Editing a minibinder against an ASCH domain-containing protein

Target, an ASCH domain-containing protein: MWPRIDGLRSLALGTPGELRARLNSLVLAGAKTATAGLTDEYAEEGEELEHVGERLALVDDHDAPVGVVEVTGVDVVRFAEVPWDFARSEGEGDRSIEEWRAGHAAYWARVGTPVTDDSQIVCVRFRLVSARG

Starting binder: GASEEEIERIAEEIVRAVEAGDDARVDELMERLLSEYKDDREVIREVMVRVVERLKEIDNDLGYDLAEKYAPKVNQ

A model of the two together, with the target as the first chain:
Amino acid sequence: MWPRIDGLRSLALGTPGELRARLNSLVLAGAKTATAGLTDEYAEEGEELEHVGERLALVDDHDAPVGVVEVTGVDVVRFAEVPWDFARSEGEGDRSIEEWRAGHAAYWARVGTPVTDDSQIVCVRFRLVSARG
Amino acid sequence: GASEEEIERIAEEIVRAVEAGDDARVDELMERLLSEYKDDREVIREVMVRVVERLKEIDNDLGYDLAEKYAPKVNQ
């Protein structure tokens, strides 16, 4: 199960280190309002999907909160069917859905959870509620 | 709010200043964006999404570096 920080489920973006810091900065600067996960990861952790209105603690490498986000949407879609408007909302600079898919496939392969077209992606949309408070 | 045309113009100015290495101009433009739209985070988001997209075409790190520098100011 993922840590709870002040009663909120944690949101730990990317891998620890530089990538996490960069992704957190995109959320805090307003560019990133979505994140993609794998249903297999939720199942492995024993976690249910997030729900609209749920607040999450955005965390650094030490599980210290750097912000709070509120979930505004949750969808599960096939990797090949992730829509561009979601991918653009991830705010990571992808210029097309093809770029988003290539980057995320590479990321998931690198972390040992490679995807196929049929892999089930949890598409979480959110808005920043507060920075470190 | 702001029109799509105004959002695009602001994003373009920021990208050009970053490309030119004009740090003082980048600071001025970012401070203006954050102060003028402090109560309209959707405009800030729309600008920042475009800036990150355009900066990635130039150098993969530029958008991240900008976000890291200004993240505290966006949330004030």

All structures and binding outcomes described here were computed rather than measured.

1. Relative to the starting binder, the first incumbent, R41K+E68D+A71E greatly weakened the predicted association. Binder R41 had only grazed target G30 and L128, while E68 lay against target S25 and A71 against L28 and A29. The variant had no reliable pose, so its contacts were unknown. A charged glutamate may have been a poor substitute for alanine on that nonpolar patch, although any of the edits could have contributed.

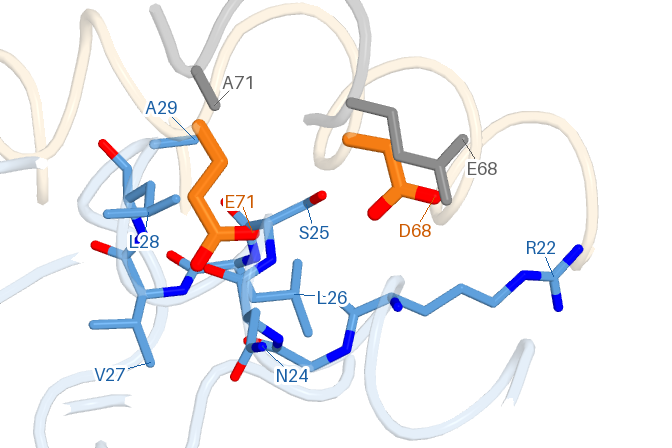
A71E and E68D laid onto the earlier pose near target S25, L28 and A29, with old side chains gray, new ones orange and target residues blue. Throughout, dashed lines are the polar contacts of just the one model drawn; some don't hold up in repeat predictions, and the text doesn't count them.

2. In the computational screen, V52A+Y64W+E68I was predicted to weaken binding sharply. Binder Y64 had rested on target R22 and L26, and V52 had brushed L26, A31 and the G91 to G93 loop. The edits shrank the valine, enlarged the aromatic ring and put a branched hydrocarbon at the position facing target S25. No dependable complex emerged to show which change mattered.

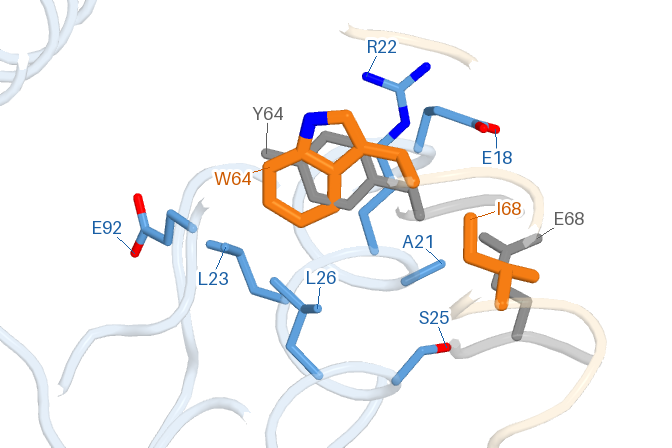
Y64W and E68I with target residues including R22, S25 and L26.

3. Applied to this binder, R45I+E68L was predicted to be detrimental. Binder R45 had lain against target G30 and T33, and E68 against S25. Both edits placed purely nonpolar side chains opposite small or polar groups, which perhaps offered them little to bury. The model could not place the variant with confidence.

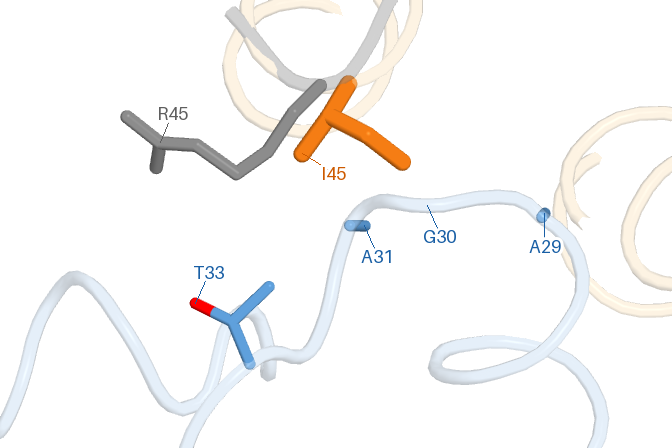
R45I laid onto the earlier pose beside target G30 and T33.

4. Compared with the incumbent, E57K+E68S weakened the modelled association. Binder E57 had formed a salt bridge with target R95, so lysine put a positive charge where a negative one had been paired. Serine shortened the side chain facing target S25. Repulsion from R95 was a plausible cause, but no trustworthy pose was available to support it.

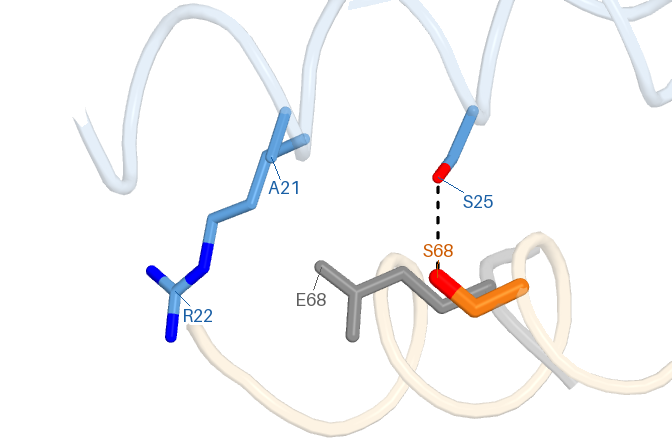
E68S near target A21, R22 and S25.

5. The screen predicted that E53Q+E57S+E68S would strengthen binding greatly. Binder position 53 gave up its salt bridge with target R88, stayed against G93 and, as glutamine, hydrogen-bonded to the backbone of D94. Binder S57 and S68 only skimmed target R95 and S25, respectively. Elsewhere, binder E46 paired with target R88 and V52 settled onto L26, although binder R45 came near the like-charged R88. Removing three acidic groups may have suited a surface that carried its own, at target E92 and D94. Since E68S also appeared in variant 4, the contrast between the two lay at positions 53 and 57. All three edits were carried forward in the new incumbent.

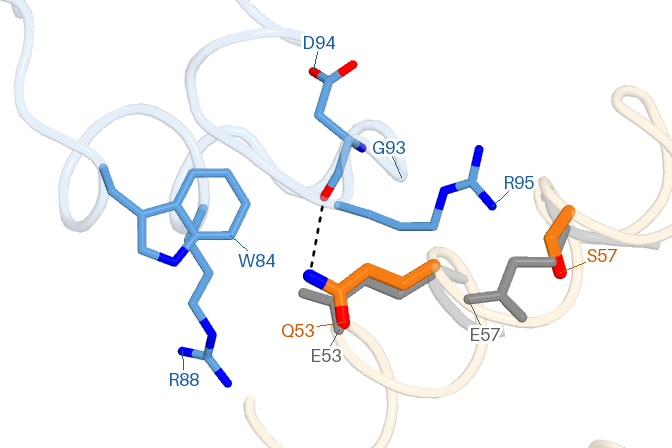
E53Q and E57S beside target R88, G93, D94 and R95.

6. On this new background, E46N+V49R+A67K was predicted to be strongly detrimental, and it yielded no credible pose. Asparagine removed the charge that binder E46 had used to pair with target R88. Binder V49 had touched target A31 and R88, and A67 had sat against S25 and L26. Long, positive side chains at those two positions could have crowded the interface or repelled the target's arginines.

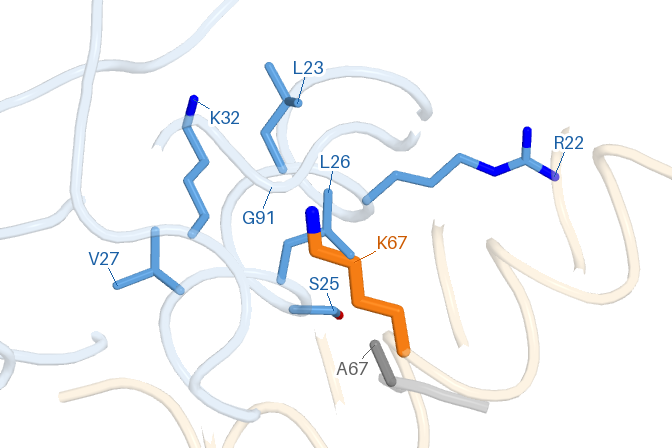
A67K laid onto the earlier pose near target R22, S25 and L26.

7. Relative to the incumbent, K56M+L62K greatly weakened the predicted association. Binder K56 had touched target G93 and formed a salt bridge with D94. The variant adopted a different pose, with M56 against target A21, R22 and S25. Position 62 made no lasting contact with the target as leucine or lysine, so any effect there was probably indirect, perhaps through the binder's own packing.

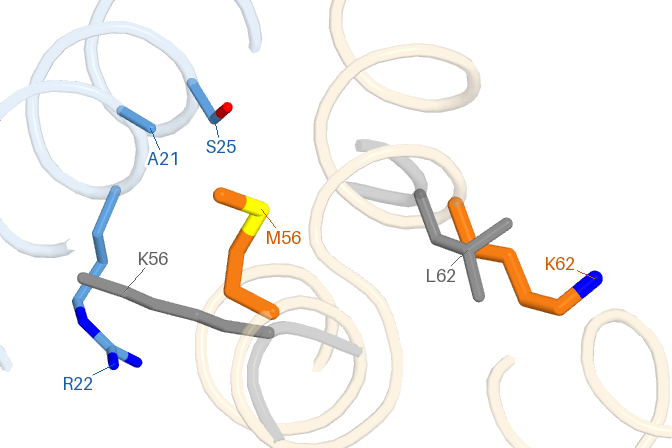
K56M and L62K near target A21, R22 and S25, with the old binder laid onto the new pose.

8. In the screen, Q53E+Y64F was predicted to weaken binding substantially. The first edit restored a negative charge where binder Q53 had hydrogen-bonded to the backbone of target D94, and glutamate lacks the amide's hydrogen-bond donor. The second removed the hydroxyl from the ring lying on target R22 and L26. With no reliable model of the complex, either loss remained a possible cause.

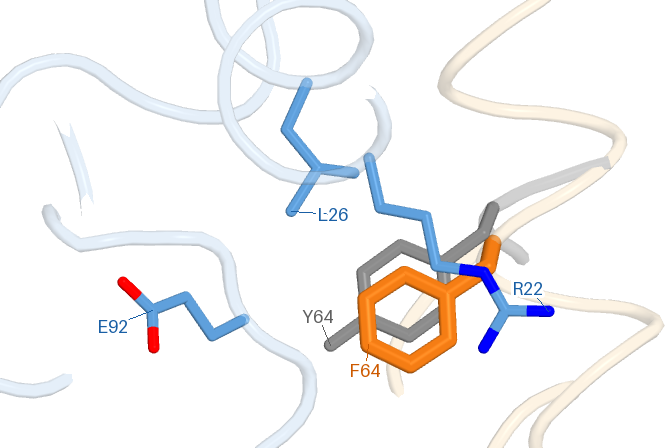
Y64F laid onto the earlier pose beside target R22, L26 and E92.

9. Applied to the incumbent, Q53S+Y64F+A71F was predicted to be highly detrimental, and the pose was again uncertain. Serine may have been too short to reach the backbone of target D94, while phenylalanine added a whole ring where binder A71 met target L28 and A29. Sharing Y64F with variant 8 cast suspicion on that edit without isolating it.

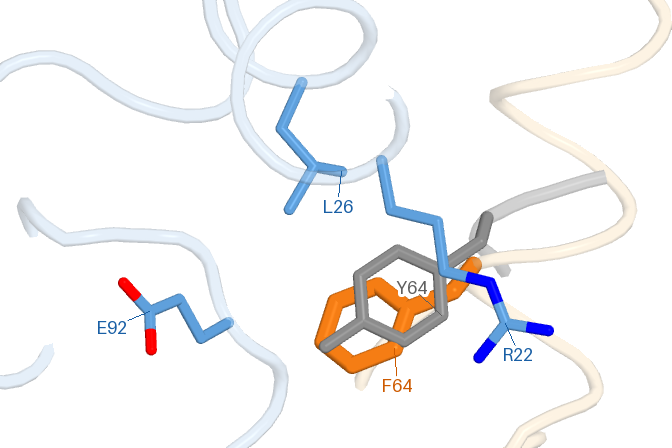
Y64F with target R22, L26 and E92.

10. Against the incumbent, R41F+R50E+N60V markedly weakened the computed association. Binder R41 had made only glancing contact with target L28 and L128, as had N60 with R22. Binder R50 had stood near target R88, so reversing its charge might have been expected to relieve repulsion. The earlier contacts did not explain the outcome, and the variant could not be placed reliably.

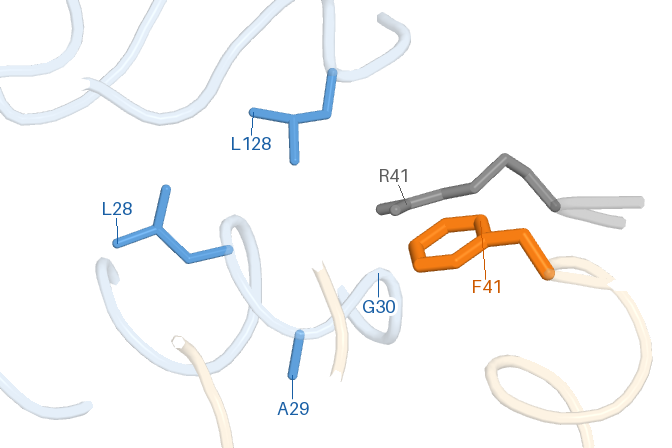
R41F beside target L28, A29, G30 and L128.

11. The screen predicted that M48A+A71V would weaken binding severely. Alanine removed most of the binder side chain that had covered target A31, while valine added a branch against target L28 and A29. A gap at one position and crowding at the other could each have disturbed the fit, though no convincing pose was found to check this.

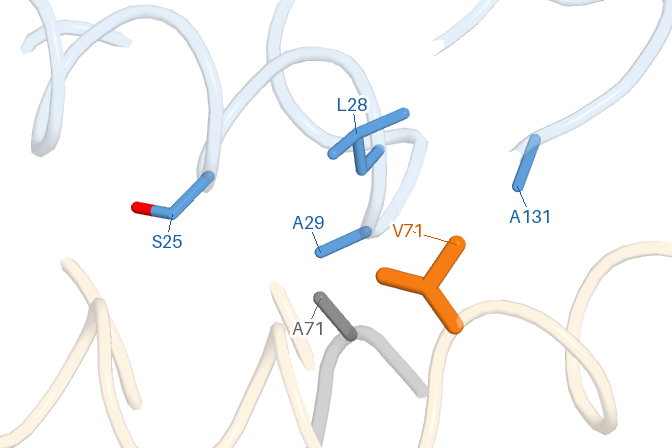
A71V near target S25, L28, A29 and A131.

12. For this binder, V49L+R50M was predicted to be roughly neutral. Binder L49 touched target A31 and R88 just as valine had. Methionine removed the positive charge near R88 but made no persistent contact of its own. Binder R45 exchanged its packing against target T33 for hydrogen bonds to T33 and S89. Position 49 apparently tolerated a slightly larger hydrocarbon, but neither edit was kept.

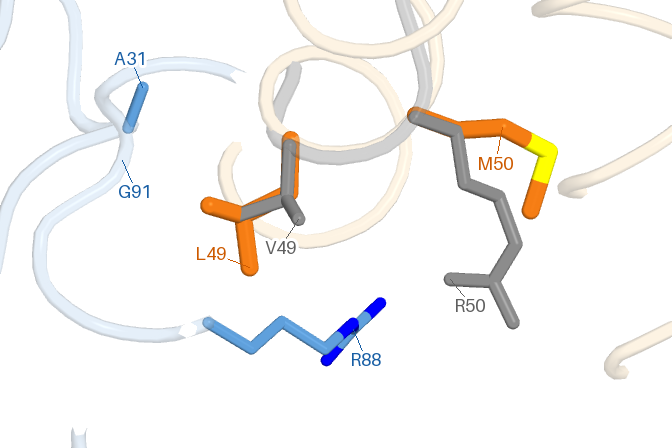
V49L and R50M near target A31, R88 and G91.

13. Relative to the incumbent, K56M+N60K greatly strengthened the predicted association. The pose shifted, and binder M56 lay on target L26 and E92 in place of lysine's contact with G93 and salt bridge with D94. Binder N60 had hardly reached target R22, whereas K60 hydrogen-bonded to the backbone of E92 and rested on G93. Binder M48, V49 and V52 gained contacts with target A29, G30 and A31, respectively. Binder R45 left target T33 and its like-charged neighbour R88, and the E46 salt bridge with R88 was lost. K56M had also appeared in variant 7, so its effect evidently depended on the accompanying edit. Here methionine may have supplied nonpolar packing while the new lysine took over at the acidic loop. Both edits passed into the new incumbent.

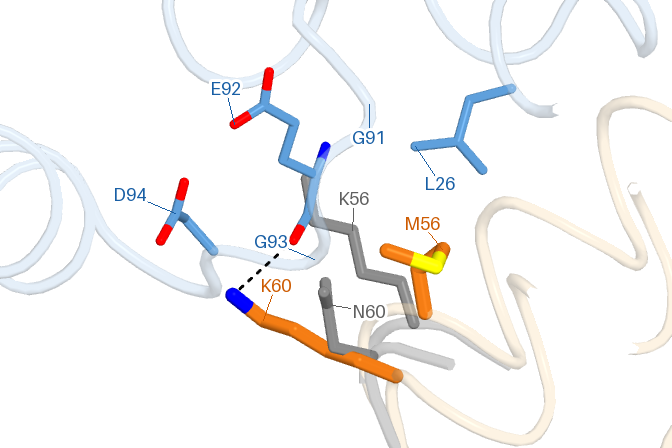
K56M and N60K beside target L26, E92, G93 and D94, with the old binder laid onto the new pose.

14. In the screen, K60R+D61E+Y64W was predicted to weaken binding. Binder R60 kept lysine's contacts and added a hydrogen bond to the backbone of target G93 and a salt bridge with D94. Binder E61 still paired with target R22, and W64 still covered R22 and L26. These contacts did not account for the decline, although the larger side chains may have fitted less comfortably.

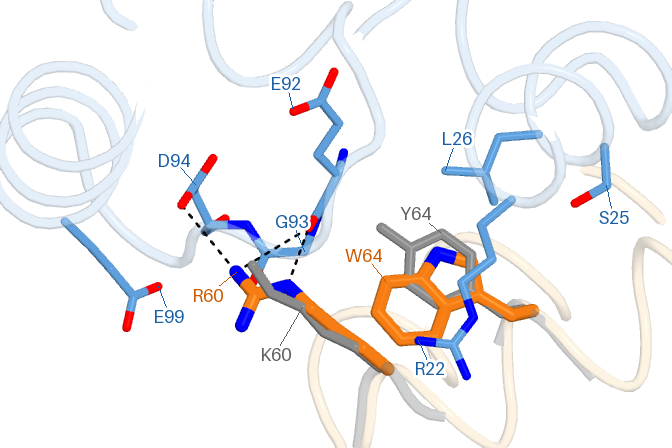
K60R and Y64W among target R22, L26, E92, G93 and D94.

15. Applied to the incumbent, R45L+Q53D was predicted to be detrimental. Binder position 45 made no stable target contact before or after the edit. Binder Q53, which had rested on target A31 in the shifted pose, became a shorter aspartate that only brushed A31 and G91. Reduced reach and a negative charge near the acidic loop were plausible causes, consistent with the earlier serine and glutamate variants.

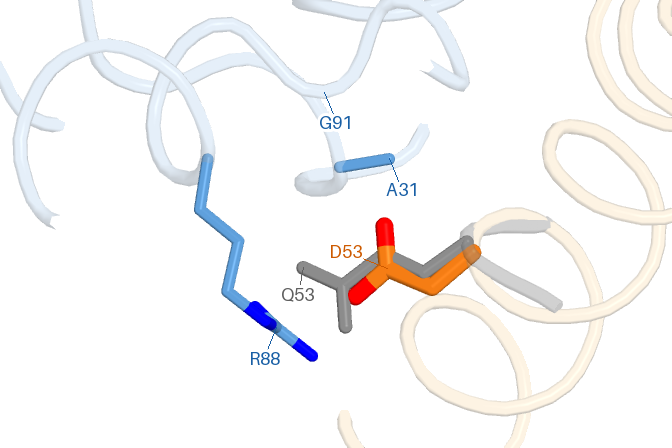
Q53D near target A31, R88 and G91.

16. Compared with the incumbent, S57T+Y64V+D65F sharply weakened the modelled association. Binder T57 lay more firmly against target G93 and R95 than serine had. However, V64 touched target R22 without reaching L26, and F65 gave up aspartate's salt bridge with R22 for no lasting contact. Binder M48 also lost hold of target A29. The losses around R22 and L26 probably outweighed any gain at the loop.

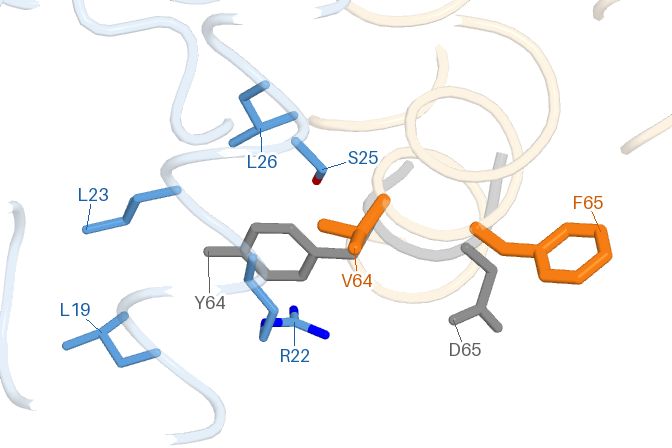
Y64V and D65F beside target R22, S25 and L26.

17. The screen predicted that S57D+L66F+N75E would weaken binding. Binder N75 had hydrogen-bonded to the backbone of target L28 and touched A131, and glutamate kept neither contact, perhaps because it could not donate that bond. Binder Q53 also left target A31, while position 66 stayed out of steady contact. The gains apparently did not compensate: a backbone hydrogen bond between binder D57 and target R95, binder M56 against G93, and a salt bridge from binder K60 to D94.

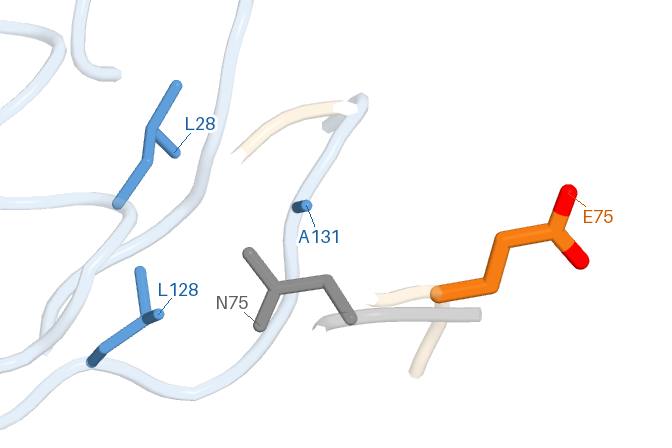
N75E near target L28, L128 and A131.

18. For this binder, S57A+A71L was predicted to be strongly detrimental. Binder A57 grazed target G93 and R95 much as serine had. Binder L71 kept alanine's contacts with target L28 and A29 and also reached S25, but binder A67 lost S25 and M48 lost A29. Leucine may have acted as a wedge that lifted its neighbours away, which would agree with the glutamate, phenylalanine and valine variants at this position.

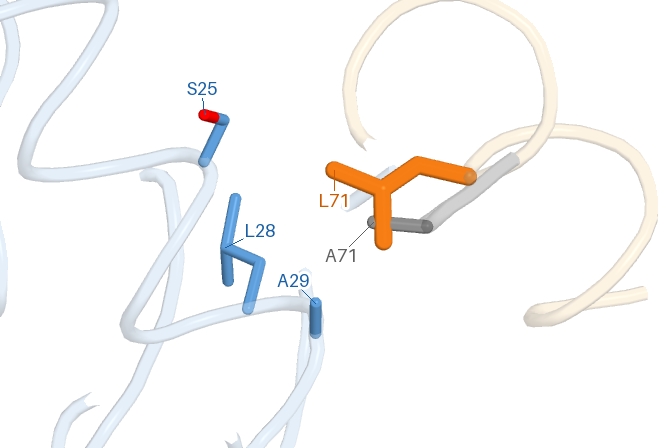
A71L against target S25, L28 and A29.

The best design overall was variant 13, carrying E53Q+K56M+E57S+N60K+E68S. It had a confidently modelled interface and was predicted to bind far better than the starting binder.

Final binder: GASEEEIERIAEEIVRAVEAGDDARVDELMERLLSEYKDDREVIREVMVRVVQRLMSIDKDLGYDLASKYAPKVNQ

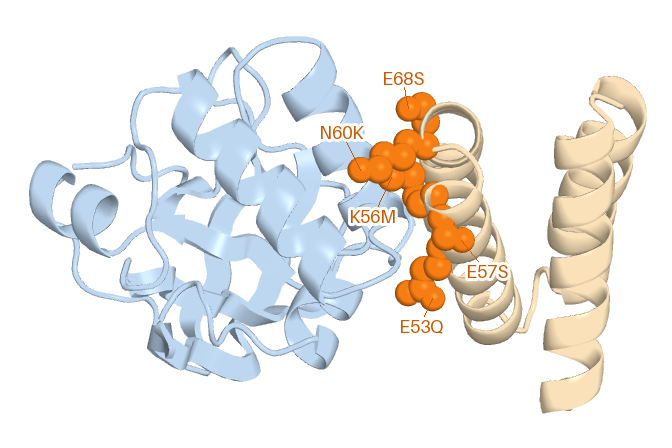
The whole final complex, with the target pale blue, the binder pale orange and the side chains that differ from the start as orange spheres.

The predictions favored a close fit of the binder's third and fourth helices along target R22 to A31. Nonpolar binder M48, V49 and V52 covered target A29, G30 and A31, with the neutral Q53 also on A31. Binder M56 and the ring of Y64 shared target L26, while the acidic D61 and D65 paired with R22. Small side chains suited the face of the target helix: binder A67 touched S25, S68 hydrogen-bonded to it, and A71 met L28 and A29. Hydrogen-bond donors held the target backbone at either end, binder N75 at L28 and K60 at E92. Methionine at binder position 56 was favored in company with that lysine, and a small serine was retained at 57.

The predictions disfavored variants that enlarged binder A71, replaced Y64, shortened or acidified Q53, put long charged side chains at 49 and 67, or removed the polar contacts of D65 and N75. These edits always came with others, so each warning remained an inference. Extra contacts alone did not ensure stronger predicted binding, and the favored designs gave up several starting salt bridges while gaining nonpolar packing and backbone hydrogen bonds.